# A nanobody against a Chitinophagaceae sigma factor sensor

The target was a protein from Chitinophagaceae annotated as a sensor of an ECF-type sigma factor, and the sequence used may be just one domain of it. The site was mostly helical, with a short loop along one edge.

Target sequence: MKRILPFVILFTLSFAYSTQAQRSQSEKIEALKIAFLTERLQLTSSEAQQFWPVYQSYQNEVKGLRVDRKDGDILENEEKLLAIKKKYRPSFEKVIGADKTSRLYQAEKDFRTVLIKRLRNQRKN

Starting nanobody: EVQLVESGGGLVQPGGSLRLSCAASGYTSSILSMGWYRQAPGKGREFVAAIYAGGFIKYADSVKGRFTISRDNSKNTVYLQMNSLRAEDTAVYYCAATGPDDGFYDYWGQGTQVTVSS

Structure prediction before any mutation:
Amino acid sequence: MKRILPFVILFTLSFAYSTQAQRSQSEKIEALKIAFLTERLQLTSSEAQQFWPVYQSYQNEVKGLRVDRKDGDILENEEKLLAIKKKYRPSFEKVIGADKTSRLYQAEKDFRTVLIKRLRNQRKN
Amino acid sequence: EVQLVESGGGLVQPGGSLRLSCAASGYTSSILSMGWYRQAPGKGREFVAAIYAGGFIKYADSVKGRFTISRDNSKNTVYLQMNSLRAEDTAVYYCAATGPDDGFYDYWGQGTQVTVSS
């Protein structure tokens, strides 16, 4: 008897919360990424306005690579990812300059660490 | 908690203008973005405009050039200036904010009706 009620309550609360507060998890993560990278790279408002459309194009290309790649060829996938990063470097340098561009890839890695930590804390709490 | 209160909706003729306001209260120092969504009858909510921490502004293509989002940081208030209104802009407009807490909670206002009609 008791085995189902706790599961139903947790599932119902999670479902009800999700339907009432309707924004996708990816939209929330985007807001966090924008805040994090803007601060870490110290983008001015003008730089941020130019940077984010370029960054979206770059990320779309990275996502396209993952959709098309074969399973199991890690080295080829890393080569293709590096090629995309090299392709977009001039575009980033045009809008935020070479110094901030050189820090972009470490800032992305730092963001991933922050995101993973936040998602772990979400599950504990 | 963050609480959002919208105002400024109403009835307006095509080509007219309205200015929506959304005041945030509570734990506002941790808001990552504020913006506007709208929902027409029988449709899902669609993105309209947002302003993010650091000043980045994003618009839906359907409103670019007609709507302007702005923020008064001293009042934690976001505005949507809506110009050149069209019948297809008729919807309930919702203010939304993304909070930074561990759950990535969304905060929503109750909505304000905008009706564009001859």
């Amino acid at each position: 008897m008791k085995r189902i009620l706790p599961f139903v309550i947790l599932f119902t609360l999670s479902f009800a919360y999700s339907t009432q507060a309707q924004r996708s998890q990816s939209e929330k993560i985007e807001a966090l990424k924008i805040a994090f990278l803007t601060e870490r790279l110290q983008l001015t408002s003008s730089e941020a306005q130019q940077f984010w459309p370029v960054y979206q194009s770059y990320q779309n290309e990275v996502k396209g690579l993952r959709v098309d790649r074969k399973d199991g060829d890690i080295l080829e996938n890393e080569e293709k990812l590096l090629a995309i990063k090299k392709k977009y470097r001039p575009s980033f340098e045009k809008v935020i300059g070479a110094d901030k561009t050189s820090r972009l890839y470490q800032a992305e890695k730092d963001f991933r660490t922050v995101l993973i930590k936040r998602l772990r804390n979400q599950r504990k709490n | 908690e963050v609480q959002l209160v919208e105002s400024g909706g109403g009835l307006v003729q095509p080509g007219g203008s309205l200015r929506l306001s959304c005041a945030a209260s509570g734990y506002t120092s941790s808001i990552l973005s504020m913006g506007w969504y709208r929902q027409a009858p029988g449709k899902g909510r669609e993105f309209v405009a947002a302003i993010y921490a650091g000043g980045f502004i994003k618009y839906a293509d359907s409103v670019k050039g007609r709507f302007t989002i702005s923020r008064d940081n001293s009042k934690n208030t976001v505005y949507l200036q809506m110009n050149s209104l069209r019948a297809e802009d008729t919807a309930v407009y919702y203010c939304a904010a993304t909070g930074p807490d561990d759950g990535f909670y969304d905060y929503w206002g109750q909505g304000t009706q905008v009706t564009v009609s001859s």

All structures and binding effects described here were inferred by computation, and none was observed experimentally. Residues are numbered sequentially along each chain, without an antibody numbering scheme.

In the starting model, the binder's CDR1 and CDR2 lay against the target's E30 to A35, with CDR2 also reaching A48 to W52. CDR3 met the target's R23, K28, L32 and R118, while framework residues Y37 and W108 packed on R23. Each mutant was compared with the baseline, the best design up to that point.

## The helical face and the R23 loop

The first mutant, F56V+T98K+Y105L, had a much weaker modelled interaction than the starting design. It found no reliable pose, so only the old contacts offered clues. The binder's F56 had packed against the target's I34, A48, Q49 and W52, a surface valine would struggle to cover. T98 had hydrogen bonded to the target's R23, where lysine would bring like charges together. Y105 had no steady contact.

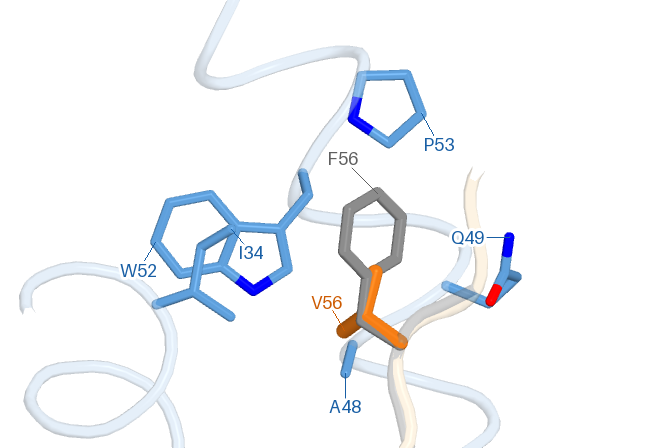
F56V laid onto the earlier pose near the target's I34, A48, Q49 and W52, with the old side chain gray, the new one orange and target residues blue. The close-ups each come from a single predicted structure, whose polar contacts are dashed; the text goes by what most predictions agree on, which may be fewer bonds.

S33G+T98A also weakened the modelled interaction greatly, and no convincing complex formed. S33 in CDR1 had only grazed the target's A31, whereas T98 in CDR3 had packed on K28 and A31 besides bonding to R23. Alanine lacks threonine's hydroxyl and glycine can loosen a backbone, so either could have contributed.

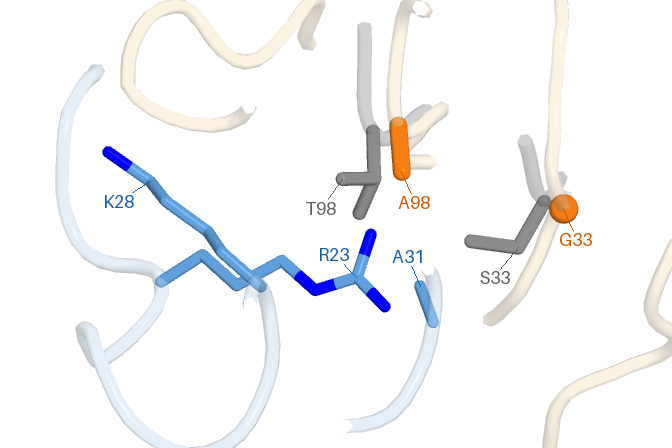
T98A and S33G with the target's R23, K28 and A31.

## The CDR2 turn

With G55R+I57N+D102L, the modelled interaction got weaker. The glycine had scarcely reached the target, but R55 packed on T38, T44 and S45 and formed a salt bridge with E39. Meanwhile the pose shifted, position 57 lost its backbone hydrogen bond to the target's Q49, and the binder's L32 left the target's A31 and L32 for A35. L102 in CDR3 made no steady contact. The arginine's gains at the rim seemed to come at the expense of the original seating.

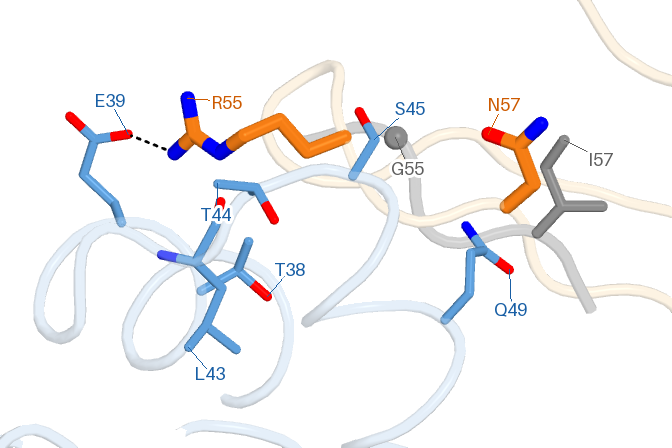
G55R and I57N with the target's T38, E39, S45 and Q49.

G54R+G55L+I57L made the modelled interaction far weaker. The binder's two glycines had lightly touched the target around T38, S45 and Q49, and I57 had bonded to Q49 through its backbone. With no dependable new pose, the cause was uncertain, but glycines permit tight turns, and two bulky replacements may have distorted this one.

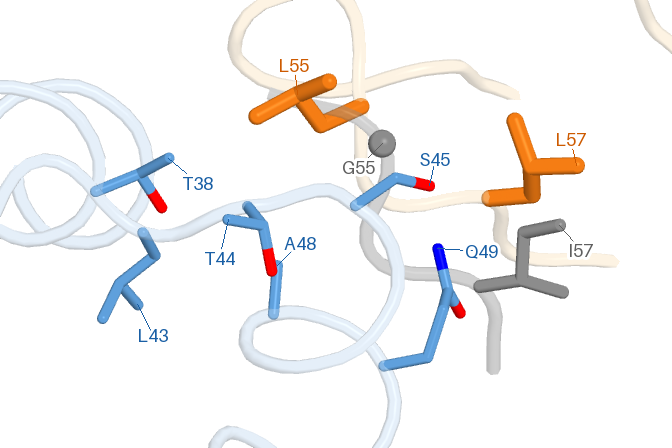
G55L and I57L with the target's T38, S45, A48 and Q49.

For G55S+I57V+K58I, the modelled interaction again fell steeply, and the binder could not be placed with confidence. The clearest chemical loss was the salt bridge from the binder's K58 to the target's E30, which isoleucine cannot make. Even the small serine at 55 might have strained the turn as well.

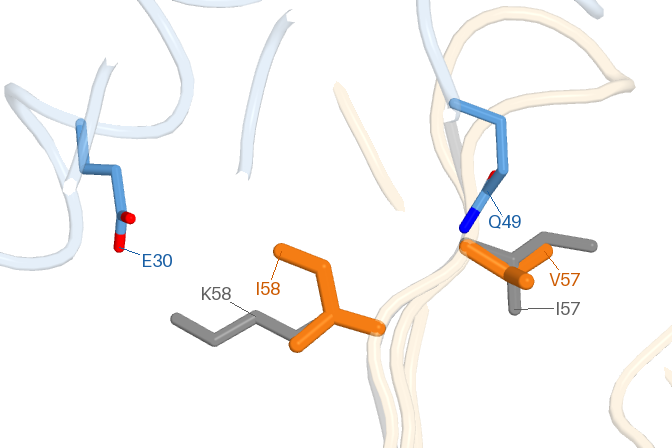
K58I and I57V laid onto the earlier pose beside the target's E30 and Q49.

## Aromatic side chains and their neighbours

S33L+Y105F+D106G gave a much weaker modelled interaction and no settled pose. The binder's S33 and Y105 had contributed little directly, but D106 in CDR3 had held the target's R23 through a salt bridge, packing and a hydrogen bond to its backbone. Glycine removed that carboxylate, making it the likeliest of the three to matter.

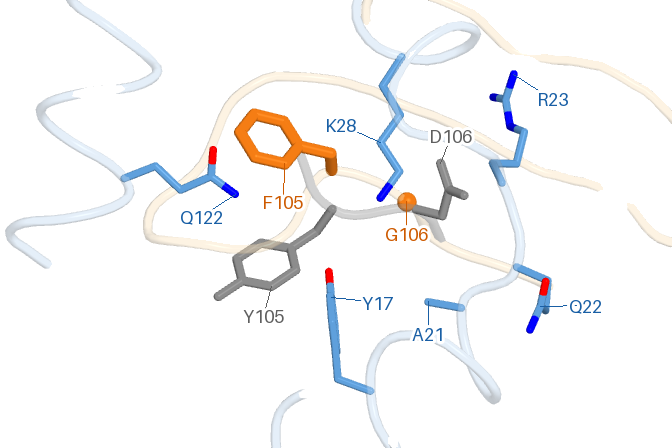
D106G and Y105F laid onto the earlier pose near the target's A21, Q22, R23 and K28.

The modelled interaction weakened sharply with F56H+G103Q, which likewise had no reliable placement. Histidine kept a ring at 56, but a smaller, more polar one, probably less suited to the target's I34 and W52. The binder's G103 had only brushed Q122, though glutamine could have changed the shape of CDR3.

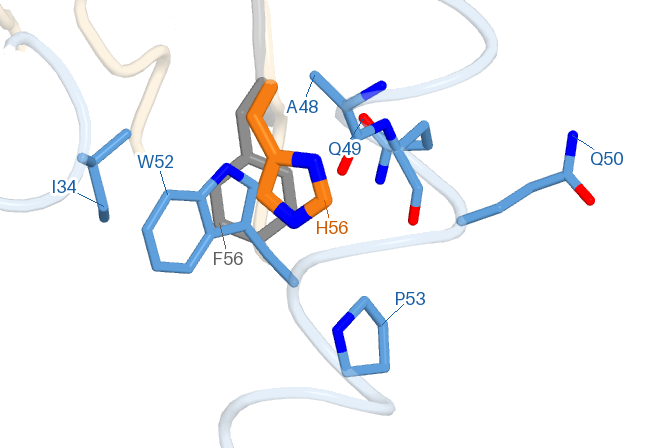
F56H laid onto the earlier pose among the target's I34, A48, Q49 and W52.

Y52F+G103N+Y105M left the modelled interaction far weaker too. The binder's Y52 had packed on the target's A31 and I34, which phenylalanine should also manage, and the two CDR3 positions had little or no contact. The old contacts did not explain why this mutant lacked a credible pose.

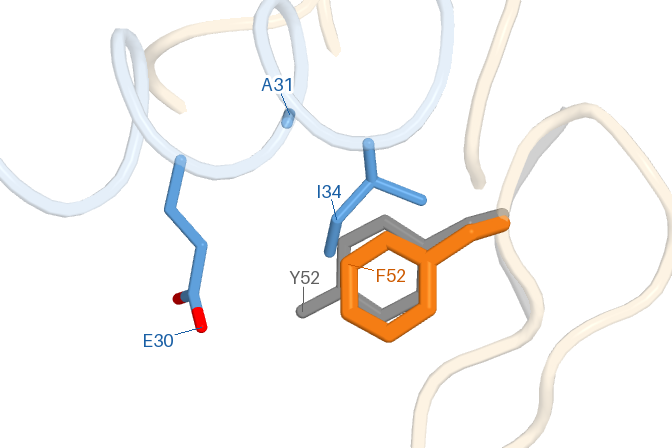
Y52F laid onto the earlier pose beside the target's E30, A31 and I34.

A53L+F56L+F104L produced a large drop in the modelled interaction, again without a trustworthy pose. The binder's A53 had sat against the target's A35, where leucine might not fit. Both phenylalanines had made broad contacts, F56 around I34 and W52, and F104 with K28, L32, R118 and L119. The effects of crowding and of losing either ring could not be separated.

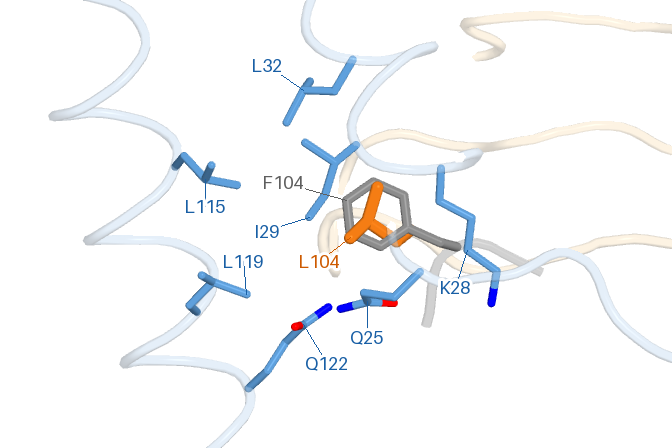
F104L with the target's K28, I29, L32 and L119.

In F56I+D101Y+Y105K, the modelled interaction was much weaker and the pose unresolved. The binder's D101 had barely reached the target's R118, and Y105 had no lasting contact. Suspicion fell on position 56, where branched isoleucine could not offer W52 a flat ring, although losing an acid near R118 might also have hurt.

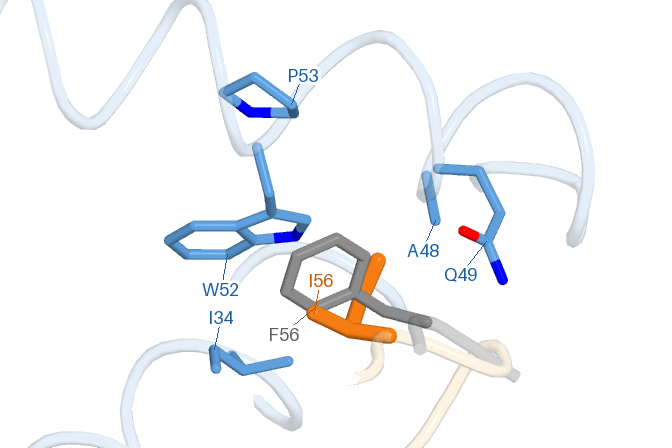
F56I with the target's I34, A48, Q49 and W52.

## CDR3 between the target's K28 and R118

S33M+P100D+Y105K strengthened the modelled interaction and became the baseline. Proline 100 had made a backbone hydrogen bond to the target's R118, and aspartate formed a salt bridge with it instead. Its neighbours engaged too: D101 bonded to R118 through its backbone, and D102 gained a salt bridge to R118 and a hydrogen bond to N121. M33 only grazed the target's R23 and A31, and K105 had no steady contact. An acidic loop meeting an arginine was the most plausible explanation, though P100D was never tested alone.

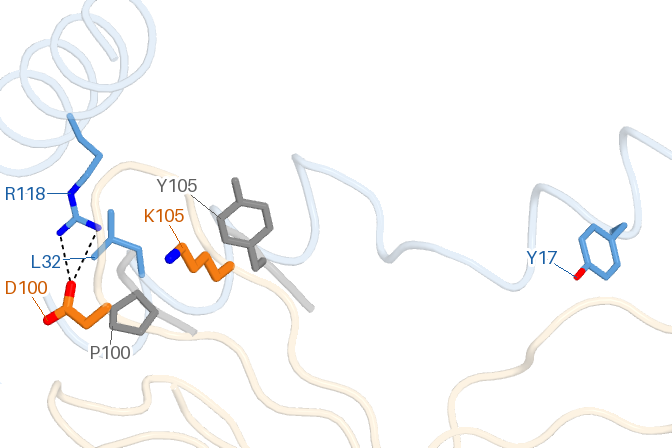
P100D and Y105K with the target's Y17, L32 and R118.

Against this baseline, Y52I+T98E+F104D made the modelled interaction far weaker. The new acids did find partners, E98 pairing with the target's R23 and D104 with R118, while I52 still packed on A31 and I34. But position 104 lost its packing on K28, I29 and L32 and its backbone bond to K28. The pose shifted, and the binder's D102 lost its salt bridge. Extra charge pairs apparently could not compensate for the lost packing.

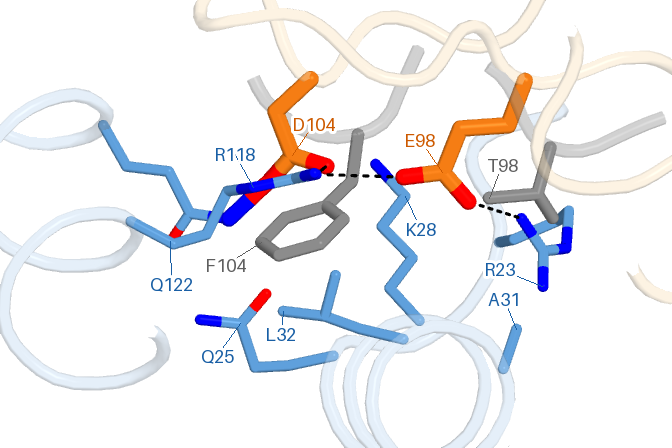
F104D and T98E with the target's R23, K28, L32 and R118.

F56I+D101S weakened the modelled interaction severely and gave no dependable pose. The binder's D101 had bonded to the target's R118 through its backbone, which serine could in principle preserve. Losing the F56 ring from I34 and W52 was again the stronger suspect, though this mutant, like the earlier one with F56I, also changed D101.

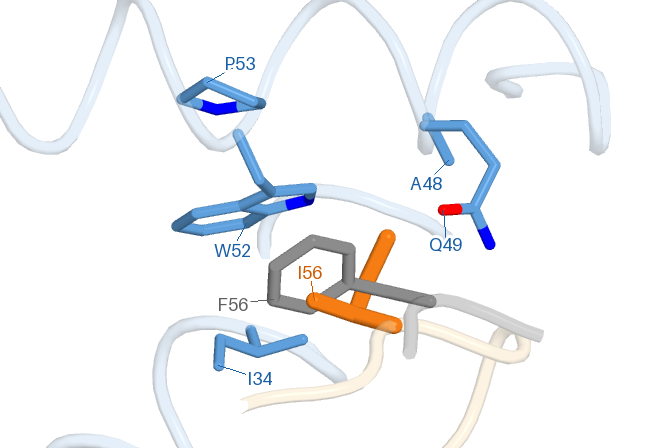
F56I beside the target's I34, Q49 and W52.

With G103E+F104L, the modelled interaction got stronger, and both replacements were carried into the baseline. L104 kept the backbone bond to the target's K28 and the packing on K28, I29 and L32, but no longer packed on R118. The binder's D102 traded its R118 salt bridge for a backbone bond to Q122. E103 only brushed K28 and Q122, though its charge may have suited this basic region. Leucine was evidently acceptable at 104, suggesting that the earlier loss with A53L+F56L+F104L owed more to CDR2.

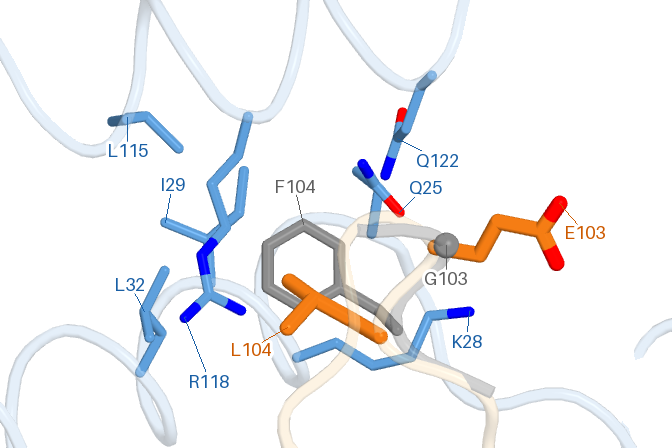
F104L and G103E with the target's K28, I29, L32, R118 and Q122.

A97N+L104Y had a weaker modelled interaction than the new baseline. Tyrosine reached the target's R118 and Q122 but gave up I29, and position 97 lost its faint touch on R23. The binder's T98 stopped packing on K28 and A31, and D101 lost its bond to R118. Either larger side chain may have nudged CDR3 out of place.

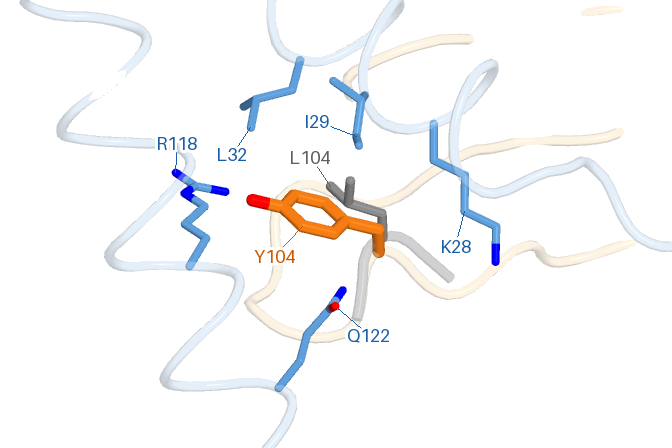
L104Y with the target's K28, I29, L32, R118 and Q122.

## The CDR2 glycines and position 104

G54Y+I57P greatly weakened the modelled interaction. Tyrosine added packing on the target's A35 and T38, where glycine had hardly made contact. However, position 57 lost its backbone bond to Q49, consistent with proline having no amide hydrogen to donate, and the binder's T98 came off A31.

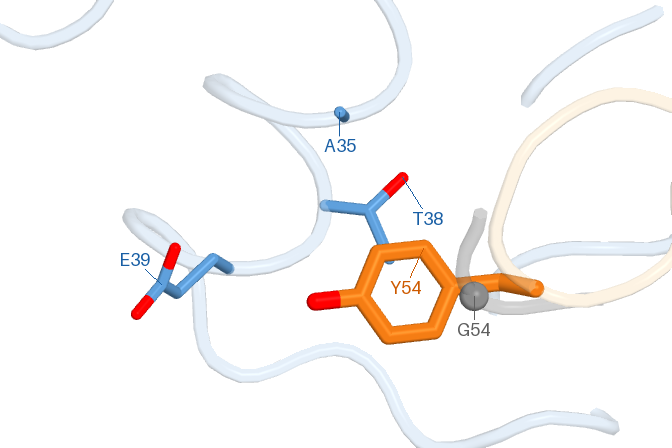
G54Y with the target's A35, T38 and E39.

The modelled interaction was weaker with G55I+L104F. The binder's I55 gained packing on the target's T38, S45 and A48 and a backbone bond to Q49. The restored phenylalanine touched R118 instead of I29, and the binder's T98 again lost A31. As with arginine at 55, additional rim contacts came with a loss near the centre, although the change at 104 could have been responsible.

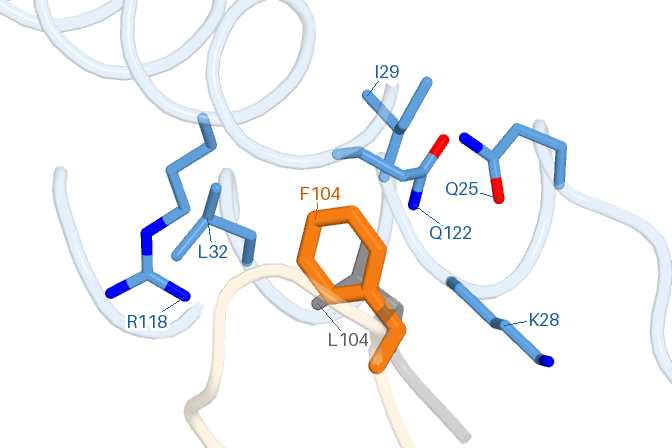
L104F with the target's K28, I29, L32 and R118.

G55S+F56S+L104M made the modelled interaction much weaker. The binder's S55 barely met the target. S56 hydrogen bonded to T38 and W52 but lost the ring's packing on I34 and Q49, and the binder's I57 lost its bond to Q49. M104 exchanged the target's I29 for R118, while T98 slipped off A31. Polar bonds seemed a poor substitute for nonpolar coverage at 56.

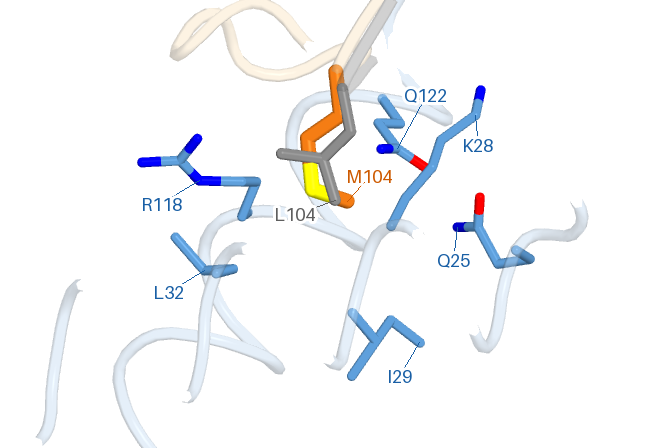
L104M with the target's K28, I29, L32 and R118.

## What the target asks of a binder

The best design overall carried S33M+P100D+G103E+F104L+Y105K. Its modelled interaction was far stronger than that of the starting nanobody, and its interface was predicted with moderate confidence.

Final nanobody: EVQLVESGGGLVQPGGSLRLSCAASGYTSSILMMGWYRQAPGKGREFVAAIYAGGFIKYADSVKGRFTISRDNSKNTVYLQMNSLRAEDTAVYYCAATGDDDELKDYWGQGTQVTVSS

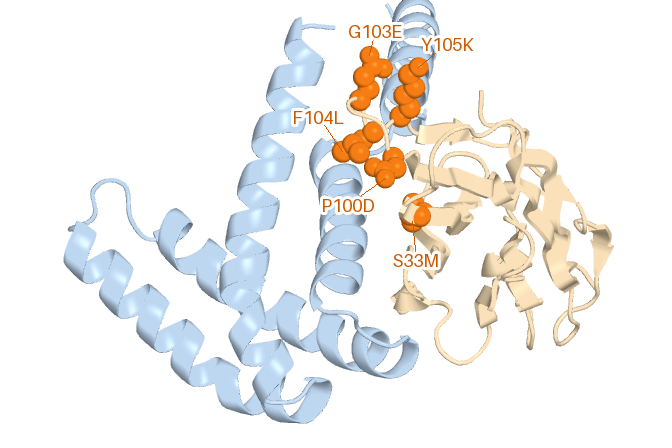
The final complex, with the target pale blue, the binder pale orange and side chains that differ from the start as orange spheres.

Every mutant combined replacements, so preferences at individual positions remained inferences. In CDR2, the predictions favored phenylalanine at 56 against the target's I34, Q49 and W52, with the backbone of I57 free to bond to Q49. They also favored keeping Y52 and a small A53 against the A31 to A35 face, lysine at 58 opposite E30, and the glycines at 54 and 55.

In CDR3, they favored an acidic run from 100 to 103 facing the target's R118, N121 and Q122, followed by a nonpolar residue at 104, preferably leucine, on K28, I29 and L32. The binder's T98 and D106 supplied a hydroxyl and a carboxylate for the target's R23 and K28, supported by framework Y37 and W108 packing on R23.

The changes to avoid, by these predictions, were replacing the ring at 56, putting charge at 104, removing the polar partners of the target's R23, and enlarging the CDR2 turn to gain contacts at the rim.